Engineer: The target is the valyl-tRNA synthetase modifier: MKKLLPLAFLLTASFVTHSADTNDKHCRDVNKLAENVMLFRQEGVSVVRQMEMIESIKPSRDFKRLMEMMVEEAYKEPKFGSEEYKAEAITEFANNWYIQCKQANRNK

The starting nanobody, numbered sequentially, is: QWQLVESGGGLVQAGGSLRLSCTASGFAVSEVHNGWYRQTAGNEREWVAFITESSLIVYADSVKGRFTISRDNAKNTVYLQMNSLKPEDTAVYYCAARNIVGGRYYRYWGQGTPVTVSS

Backbone model:
């Protein structure tokens, strides 16, 4: 990950372009996928079952790798017992993947 | 008010089939994550099948190849087609929906529909 330049006071204005709009749609799709992956994790779906699901949808080679990394990261997180903590885990995981997606696209 | 109503449960002999329905009111099933769970006495509810808003589908190992989840958006209904039923499938079956509103997940349960599979 490259070091971010610290124009820290104004961090928000940069993503409203046609290129940024296309990247934001992609990253919103990544966010939604991450929600589903962590939801499955928190509901007790096994890692193997999620990997089988990935194969069944026949993703592109690059997207398959992304999905597999996402599933691996989800299973490093605890499975929580309470609905409140499950909801927080799902939201946090999805937010982090969205943010990392947006950061990766800025560095391209 | 958001409600889910299950139907289609009953008594069936092993090897038989049932189709469960879960009709939603107050929201569209196409816009939420939907699932079927089941519960036997003294145990926690366990997931059976999920269908996400984006139509990703997952089955529990114990039902894969025998059960099919599906969604009919026009009828605002989620189905569980249960084939080749076994006595071990005896449970109360619950439909659930999850949605994000204001950055929070909400989960709504139906009342449940009992299924008994006799040998």
């Amino acid at each position: 990950m490259k070091k971010l330049l610290p124009l820290a006071f104004l961090l928000t204005a940069s993503f409203v372009t046609h290129s940024a709009d296309t990247n934001d749609k992609h990253c919103r799709d990544v966010n939604k996928l991450a929600e589903n992956v962590m939801l499955f994790r928190q509901e007790g779906v096994s890692v193997v079952r999620q990997m089988e699901m990935i194969e069944s949808i026949k993703p592109s080679r690059d997207f398959k790798r992304l999905m597999e990394m996402m599933v691996e990261e989800a299973y490093k997180e605890p499975k929580f017992g309470s609905e409140e903590y499950k909801a927080e885990a799902i939201t946090e995981f999805a937010n982090n993947w969205y943010i990392q997606c947006k950061q990766a696209n800025r560095n391209k | 008010q958001w409600q889910l109503v299950e139907s289609g449960g009953g008594l069936v002999q092993a090897g038989g089939s049932l189709r469960l329905s879960c009709t939603a009111s107050g929201f569209a099933v196409s816009e939420v994550h939907n699932g079927w769970y089941r519960q036997t006495a003294g145990n926690e509810r366990e997931w059976v099948a999920f269908i996400t808003e984006s139509s990703l589908i997952v089955y529990a190992d114990s039902v894969k190849g025998r059960f099919t989840i599906s969604r009919d958006n026009a009828k605002n209904t989620v189905y569980l087609q249960m084939n080749s039923l076994k006595p071990e499938d005896t449970a109360v079956y619950y439909c659930a929906a999850r949605n994000i509103v204001g950055g929070r997940y909400y989960r709504y349960w139906g009342q449940g529909t009992p299924v008994t599979v006799s040998s």

Analyst: All structures and binding effects here are computed predictions, not measurements.

Engineer: What does Arg98Asn in the nanobody's CDR3 do?

Analyst: It is about level with the start by the score, so Arg98 stays. Arginine lies against target Leu39 and forms a salt bridge with Glu43, whereas asparagine holds no lasting contact. The contacts don't explain why that loss is tolerated.

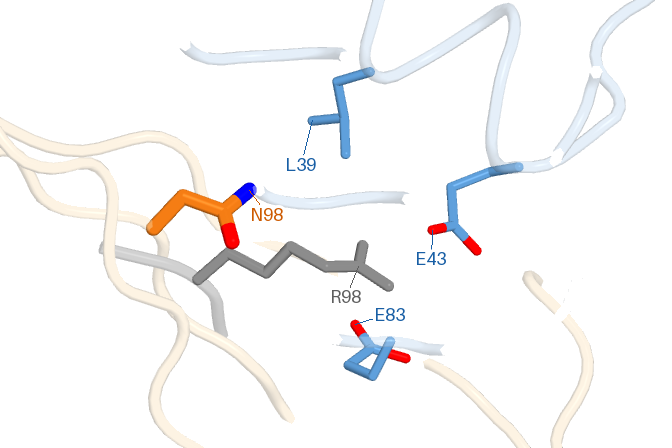
Arg98Asn near target Leu39, Glu43 and Glu83, with the old side chain gray, the new one orange and target residues blue. Each close-up shows one of several predicted models, with close polar atoms joined by dashes; the text follows the consensus of the predictions, so the two can differ.

Engineer: And Arg98Asp, Ile100Lys and Tyr105His together in CDR3?

Analyst: This variant underperforms the start in silico and has no reliable placement on the target. Aspartate might repel target Glu43, arginine's former partner, but the three effects cannot be separated.

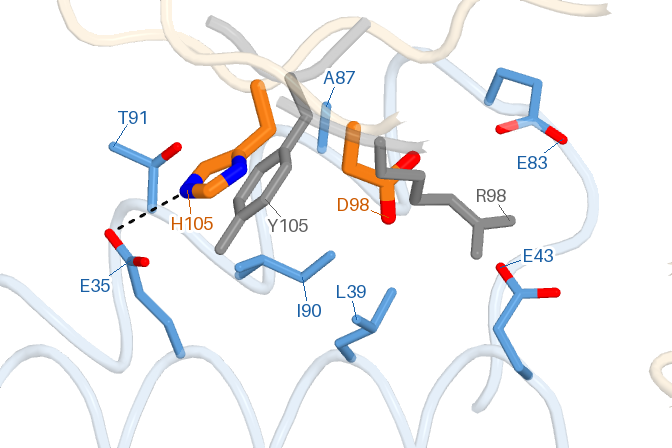
Tyr105His and Arg98Asp with target Glu35, Glu43, Ala87 and Ile90.

Engineer: What about Tyr105Leu alone?

Analyst: It is far superior by the score and becomes the best design so far. Tyrosine hydrogen-bonds to target Glu35 and rests against Ala87 and Ile90, while leucine keeps only Ala87. A smaller nonpolar side chain may fit this helical surface more easily, though the contacts alone don't explain so large a gain.

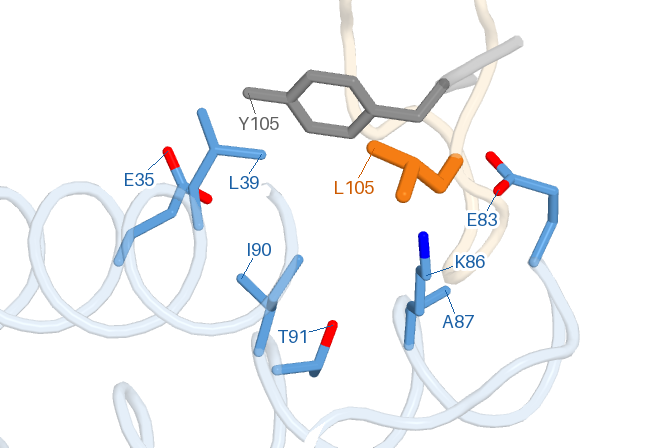
Tyr105Leu with target Glu35, Ala87 and Ile90.

Engineer: With Leu105 in place, how does Arg98Tyr fare?

Analyst: It heavily underperforms the best design so far in silico. Arg98 now pairs with both target Glu43 and Glu83, and tyrosine finds no stable partner. Leaving this acidic patch with nothing in return probably accounts for the drop.

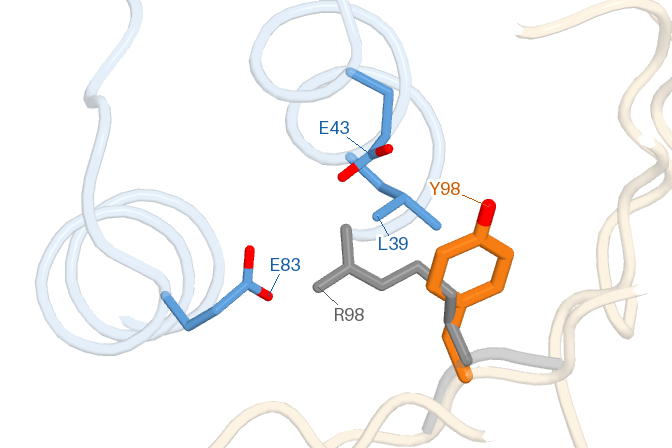
Arg98Tyr with target Leu39, Glu43 and Glu83.

Engineer: What happens with Glu53Asp in CDR2?

Analyst: It outperforms the best design so far in silico and is carried forward. Glutamate sits near the like charge of target Glu35. Aspartate does too, but it also lies against Lys32, forms a salt bridge with it and hydrogen-bonds to Asn36. Being one carbon shorter seems to position the carboxylate better along that helix.

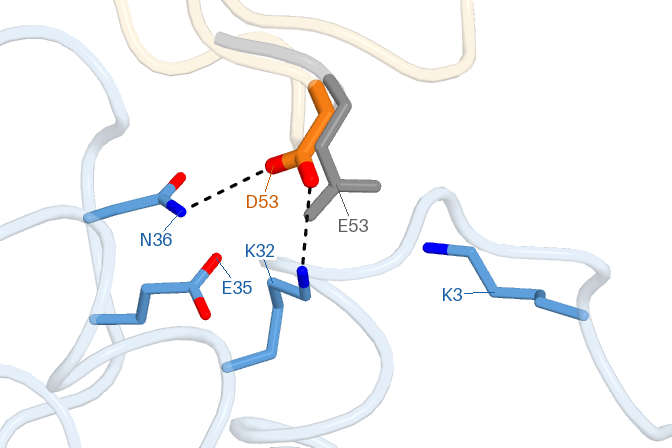
Glu53Asp with target Lys32, Glu35 and Asn36.

Engineer: How about Leu56Ile in CDR2, with Ile100Leu and Gly103Ala in CDR3?

Analyst: By the score it is far inferior, and its binding mode is uncertain. Before the change, Leu56 covers target Asn36, Phe40 and Met53, Ile100 meets target Glu35 and Ile90, and Gly103 grazes target Ala87. These mutations look conservative, so exact shape may matter, but none can be singled out.

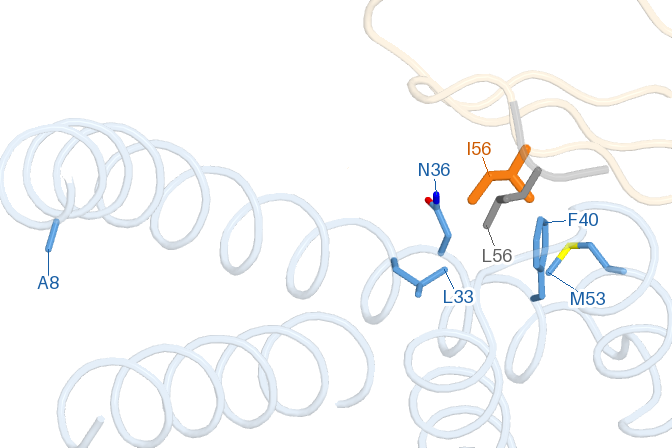
Leu56Ile with target Asn36, Phe40 and Met53.

Engineer: And Thr52Gln in CDR2?

Analyst: It underperforms sharply in silico. Threonine hydrogen-bonds to target Asn36 and touches Phe40, while glutamine merely leans on Asn36. Binder His33 picks up a hydrogen bond to that residue, but binder Asp53 loses its salt bridge to target Lys32. The longer side chain likely disturbs a snug fit.

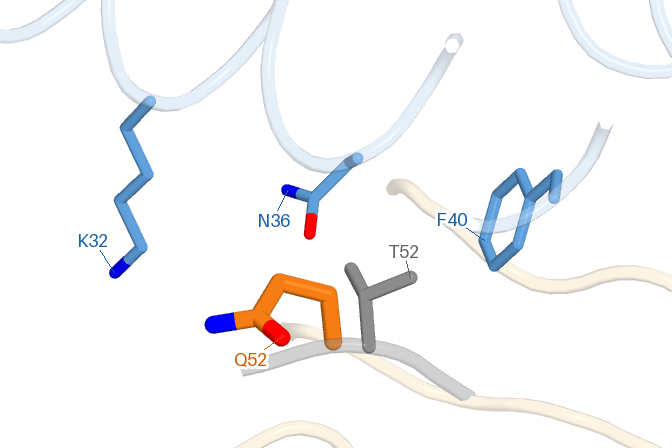
Thr52Gln with target Lys32, Asn36 and Phe40.

Engineer: What does Arg98Asn do now that Leu105 and Asp53 are present?

Analyst: Here it is far inferior by the score. The salt bridges from position 98 to target Glu43 and Glu83 vanish, and a new one between binder Arg107 and target Glu83 apparently cannot compensate. The same mutation is neutral in the starting design, so its cost depends on the surrounding sequence.

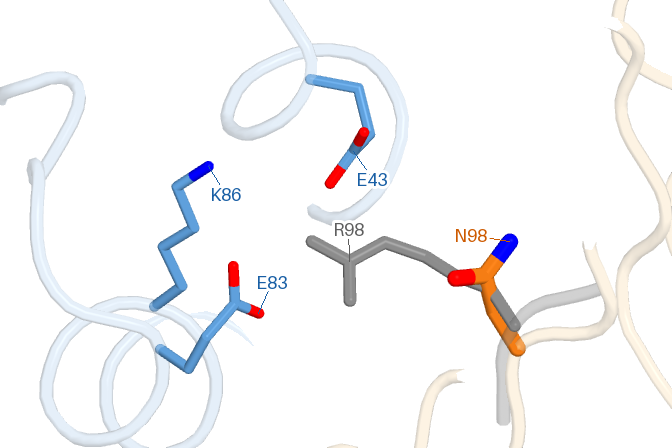
Arg98Asn with target Glu43, Glu83 and Lys86.

Engineer: What about Ser54Trp and Val58Gln in CDR2, plus Leu105Arg?

Analyst: The combination underperforms by a wide margin in silico. Tryptophan reaches target Asp29, Lys32 and Leu33, and arginine pairs with Glu83. However, glutamine loses valine's contact with target Met53, and binder Arg98 no longer rests against target Glu43. A polar amide on the hydrophobic patch may be costly, though its effect isn't isolated.

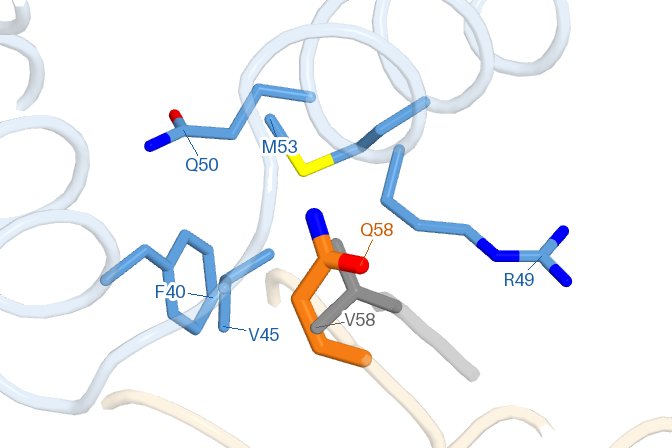
Val58Gln with target Phe40, Val45 and Met53.

Engineer: And His33Tyr in CDR1, with Ser54Met and Val58Tyr?

Analyst: It roughly ties the best design so far in silico and is not kept. Tyr33 adds hydrogen bonds to target Glu35 and Asn36, Met54 lies along target Lys32, Leu33 and Asn36, and Tyr58 hydrogen-bonds to target Gln50. Meanwhile, binder Leu56 loses target Phe40 and binder Leu105 loses target Lys86, so gains and losses may cancel.

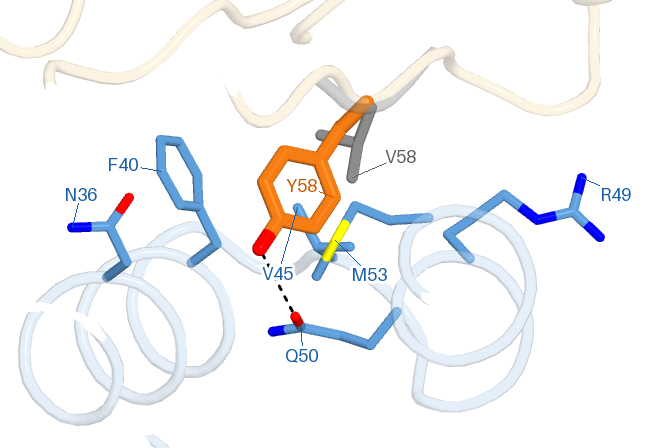
Val58Tyr with target Phe40, Val45, Gln50 and Met53.

Engineer: How do Leu56Ser and Val58Thr fare with Arg104Ser in CDR3?

Analyst: They are much inferior by the score, with no dependable model of the complex. Arg104 only skims target Ala87, whereas Leu56 and Val58 both cover target Phe40 and Met53. Making that pair more polar plausibly weakens the hydrophobic packing, although the third mutation could contribute.

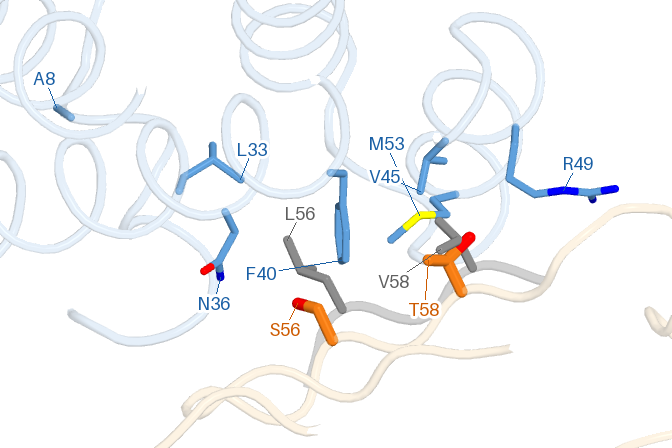
Val58Thr and Leu56Ser with target Phe40, Val45 and Met53.

Engineer: What does Arg107Tyr in CDR3 do?

Analyst: It underperforms in silico. Tyrosine touches and hydrogen-bonds to target Glu43, replacing arginine's salt bridge, and binder Arg98 loses its pairing with target Glu83. This acidic patch seems to prefer a positive charge at binder position 107.

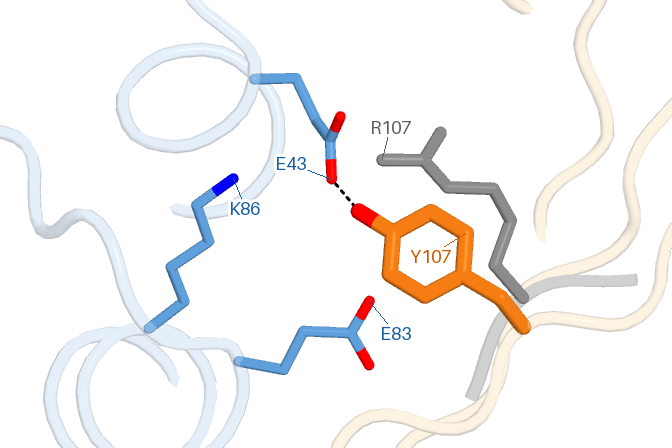
Arg107Tyr with target Glu43, Glu83 and Lys86.

Engineer: And Asp53Gln?

Analyst: That variant is inferior by the score. Glutamine only brushes target Lys32 and Glu35, giving up the Lys32 salt bridge and the Asn36 hydrogen bond. Taken with the glutamate comparison, this suggests the position suits a side chain that is both short and acidic.

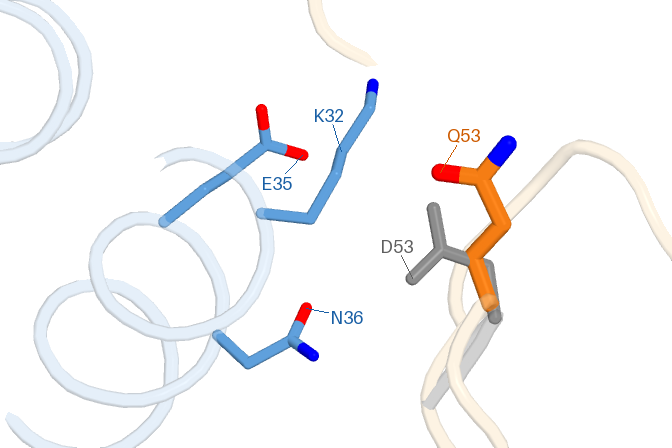
Asp53Gln with target Lys32, Glu35 and Asn36.

Engineer: What about Ile57Tyr in the binder's CDR2?

Analyst: In silico, it underperforms severely. Isoleucine hardly reaches target Met53, and tyrosine makes only glancing contact with Phe40 and Met53. The contacts don't explain the result, though an effect on the loop's shape is possible.

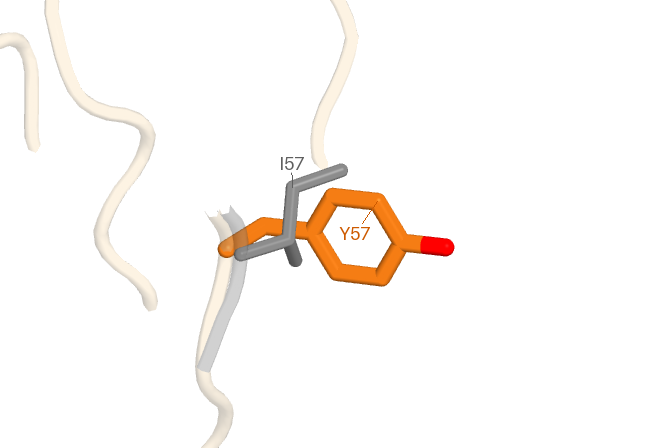
Ile57Tyr in the binder, with no target residue close enough to be drawn.

Engineer: How does His33Tyr do with Thr52Asn and Asp53Gln?

Analyst: The variant is far inferior by the score and cannot be placed with confidence. It replaces both CDR2 residues that hydrogen-bond to target Asn36. Asp53Gln is already unfavorable alone, and His33Tyr is tolerated in another combination, but each one's share here is unknown.

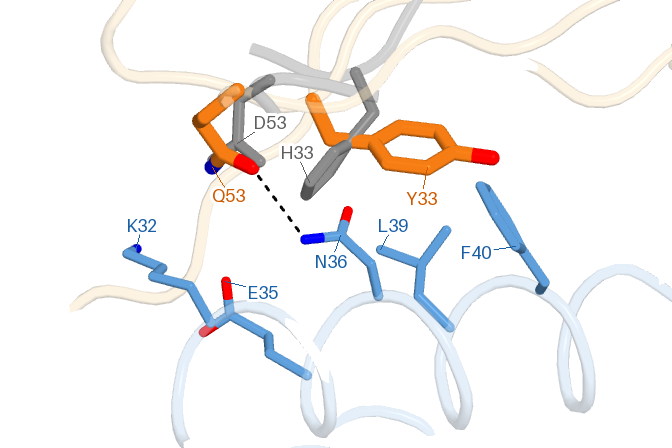
Asp53Gln and His33Tyr with target Lys32, Glu35, Asn36 and Leu39.

Engineer: And Ser54Ile and Tyr59Asn in CDR2, with Arg98Met?

Analyst: This variant outperforms the best design so far in silico, and all three mutations are kept. Where serine scarcely meets the target, isoleucine rests on Lys32, Leu33 and Asn36. Tyr59 only grazes target Arg49, while Asn59 makes a backbone hydrogen bond to it. Met98 gives up arginine's salt bridges but stays against target Glu43 and removes a like charge near Lys86, and binder Arg107 pairs with target Glu83. That retained packing may distinguish methionine from asparagine and tyrosine at position 98, but no single mutation can take the credit.

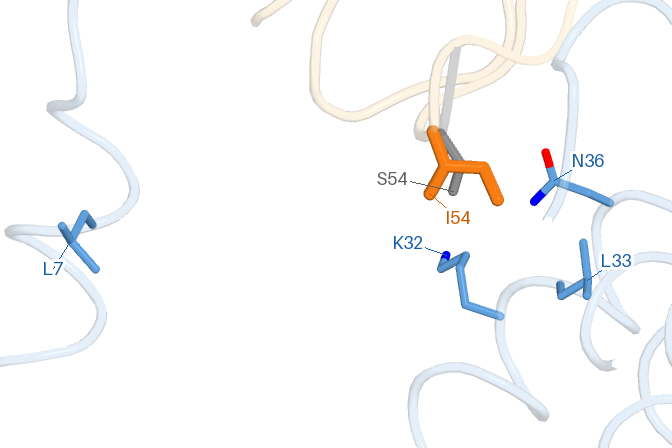
Ser54Ile with target Lys32, Leu33 and Asn36.

Engineer: Which design is best overall?

Analyst: The one carrying Glu53Asp, Ser54Ile, Tyr59Asn, Arg98Met and Tyr105Leu. It is far superior to the start by the score, and its interface is predicted with confidence.

Its sequence is: QWQLVESGGGLVQAGGSLRLSCTASGFAVSEVHNGWYRQTAGNEREWVAFITDISLIVNADSVKGRFTISRDNAKNTVYLQMNSLKPEDTAVYYCAAMNIVGGRLYRYWGQGTPVTVSS

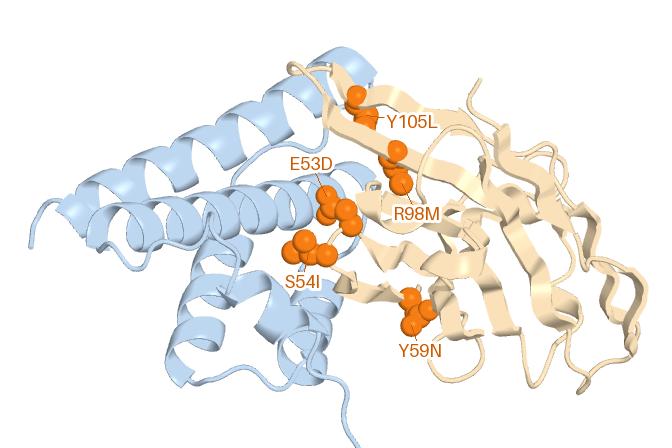
The whole final complex, with the target pale blue, the binder pale orange and side chains that differ from the start as orange spheres.

Engineer: What does this target want from a binder?

Analyst: The predictions favor hydrophobic cover over target Phe40, Val45 and Met53, supplied by binder Trp47, Phe50, Leu56 and Val58. Along the target helix from Lys32 to Asn36, they favor a compact hydrogen-bonding Thr52 and a short acidic Asp53, with nonpolar Ile54 supported only as part of a combination.

Target Glu43 and Glu83 are best met by a positive Arg107, with binder Tyr37 hydrogen-bonding to the former. In the improved designs, binder position 98 appears to need a long, flexible side chain that reaches target Glu43, and leucine is preferred over tyrosine at 105, beside target Ala87. Binder Asp61 and Lys64 add salt bridges to target Arg49 and Glu52, respectively.

The predictions argue against longer side chains at binder positions 52 and 53, tyrosine at 57, 98 or 107, and combinations that put serine at 56 or glutamine or threonine at 58. Extra contacts alone do not ensure better predicted binding.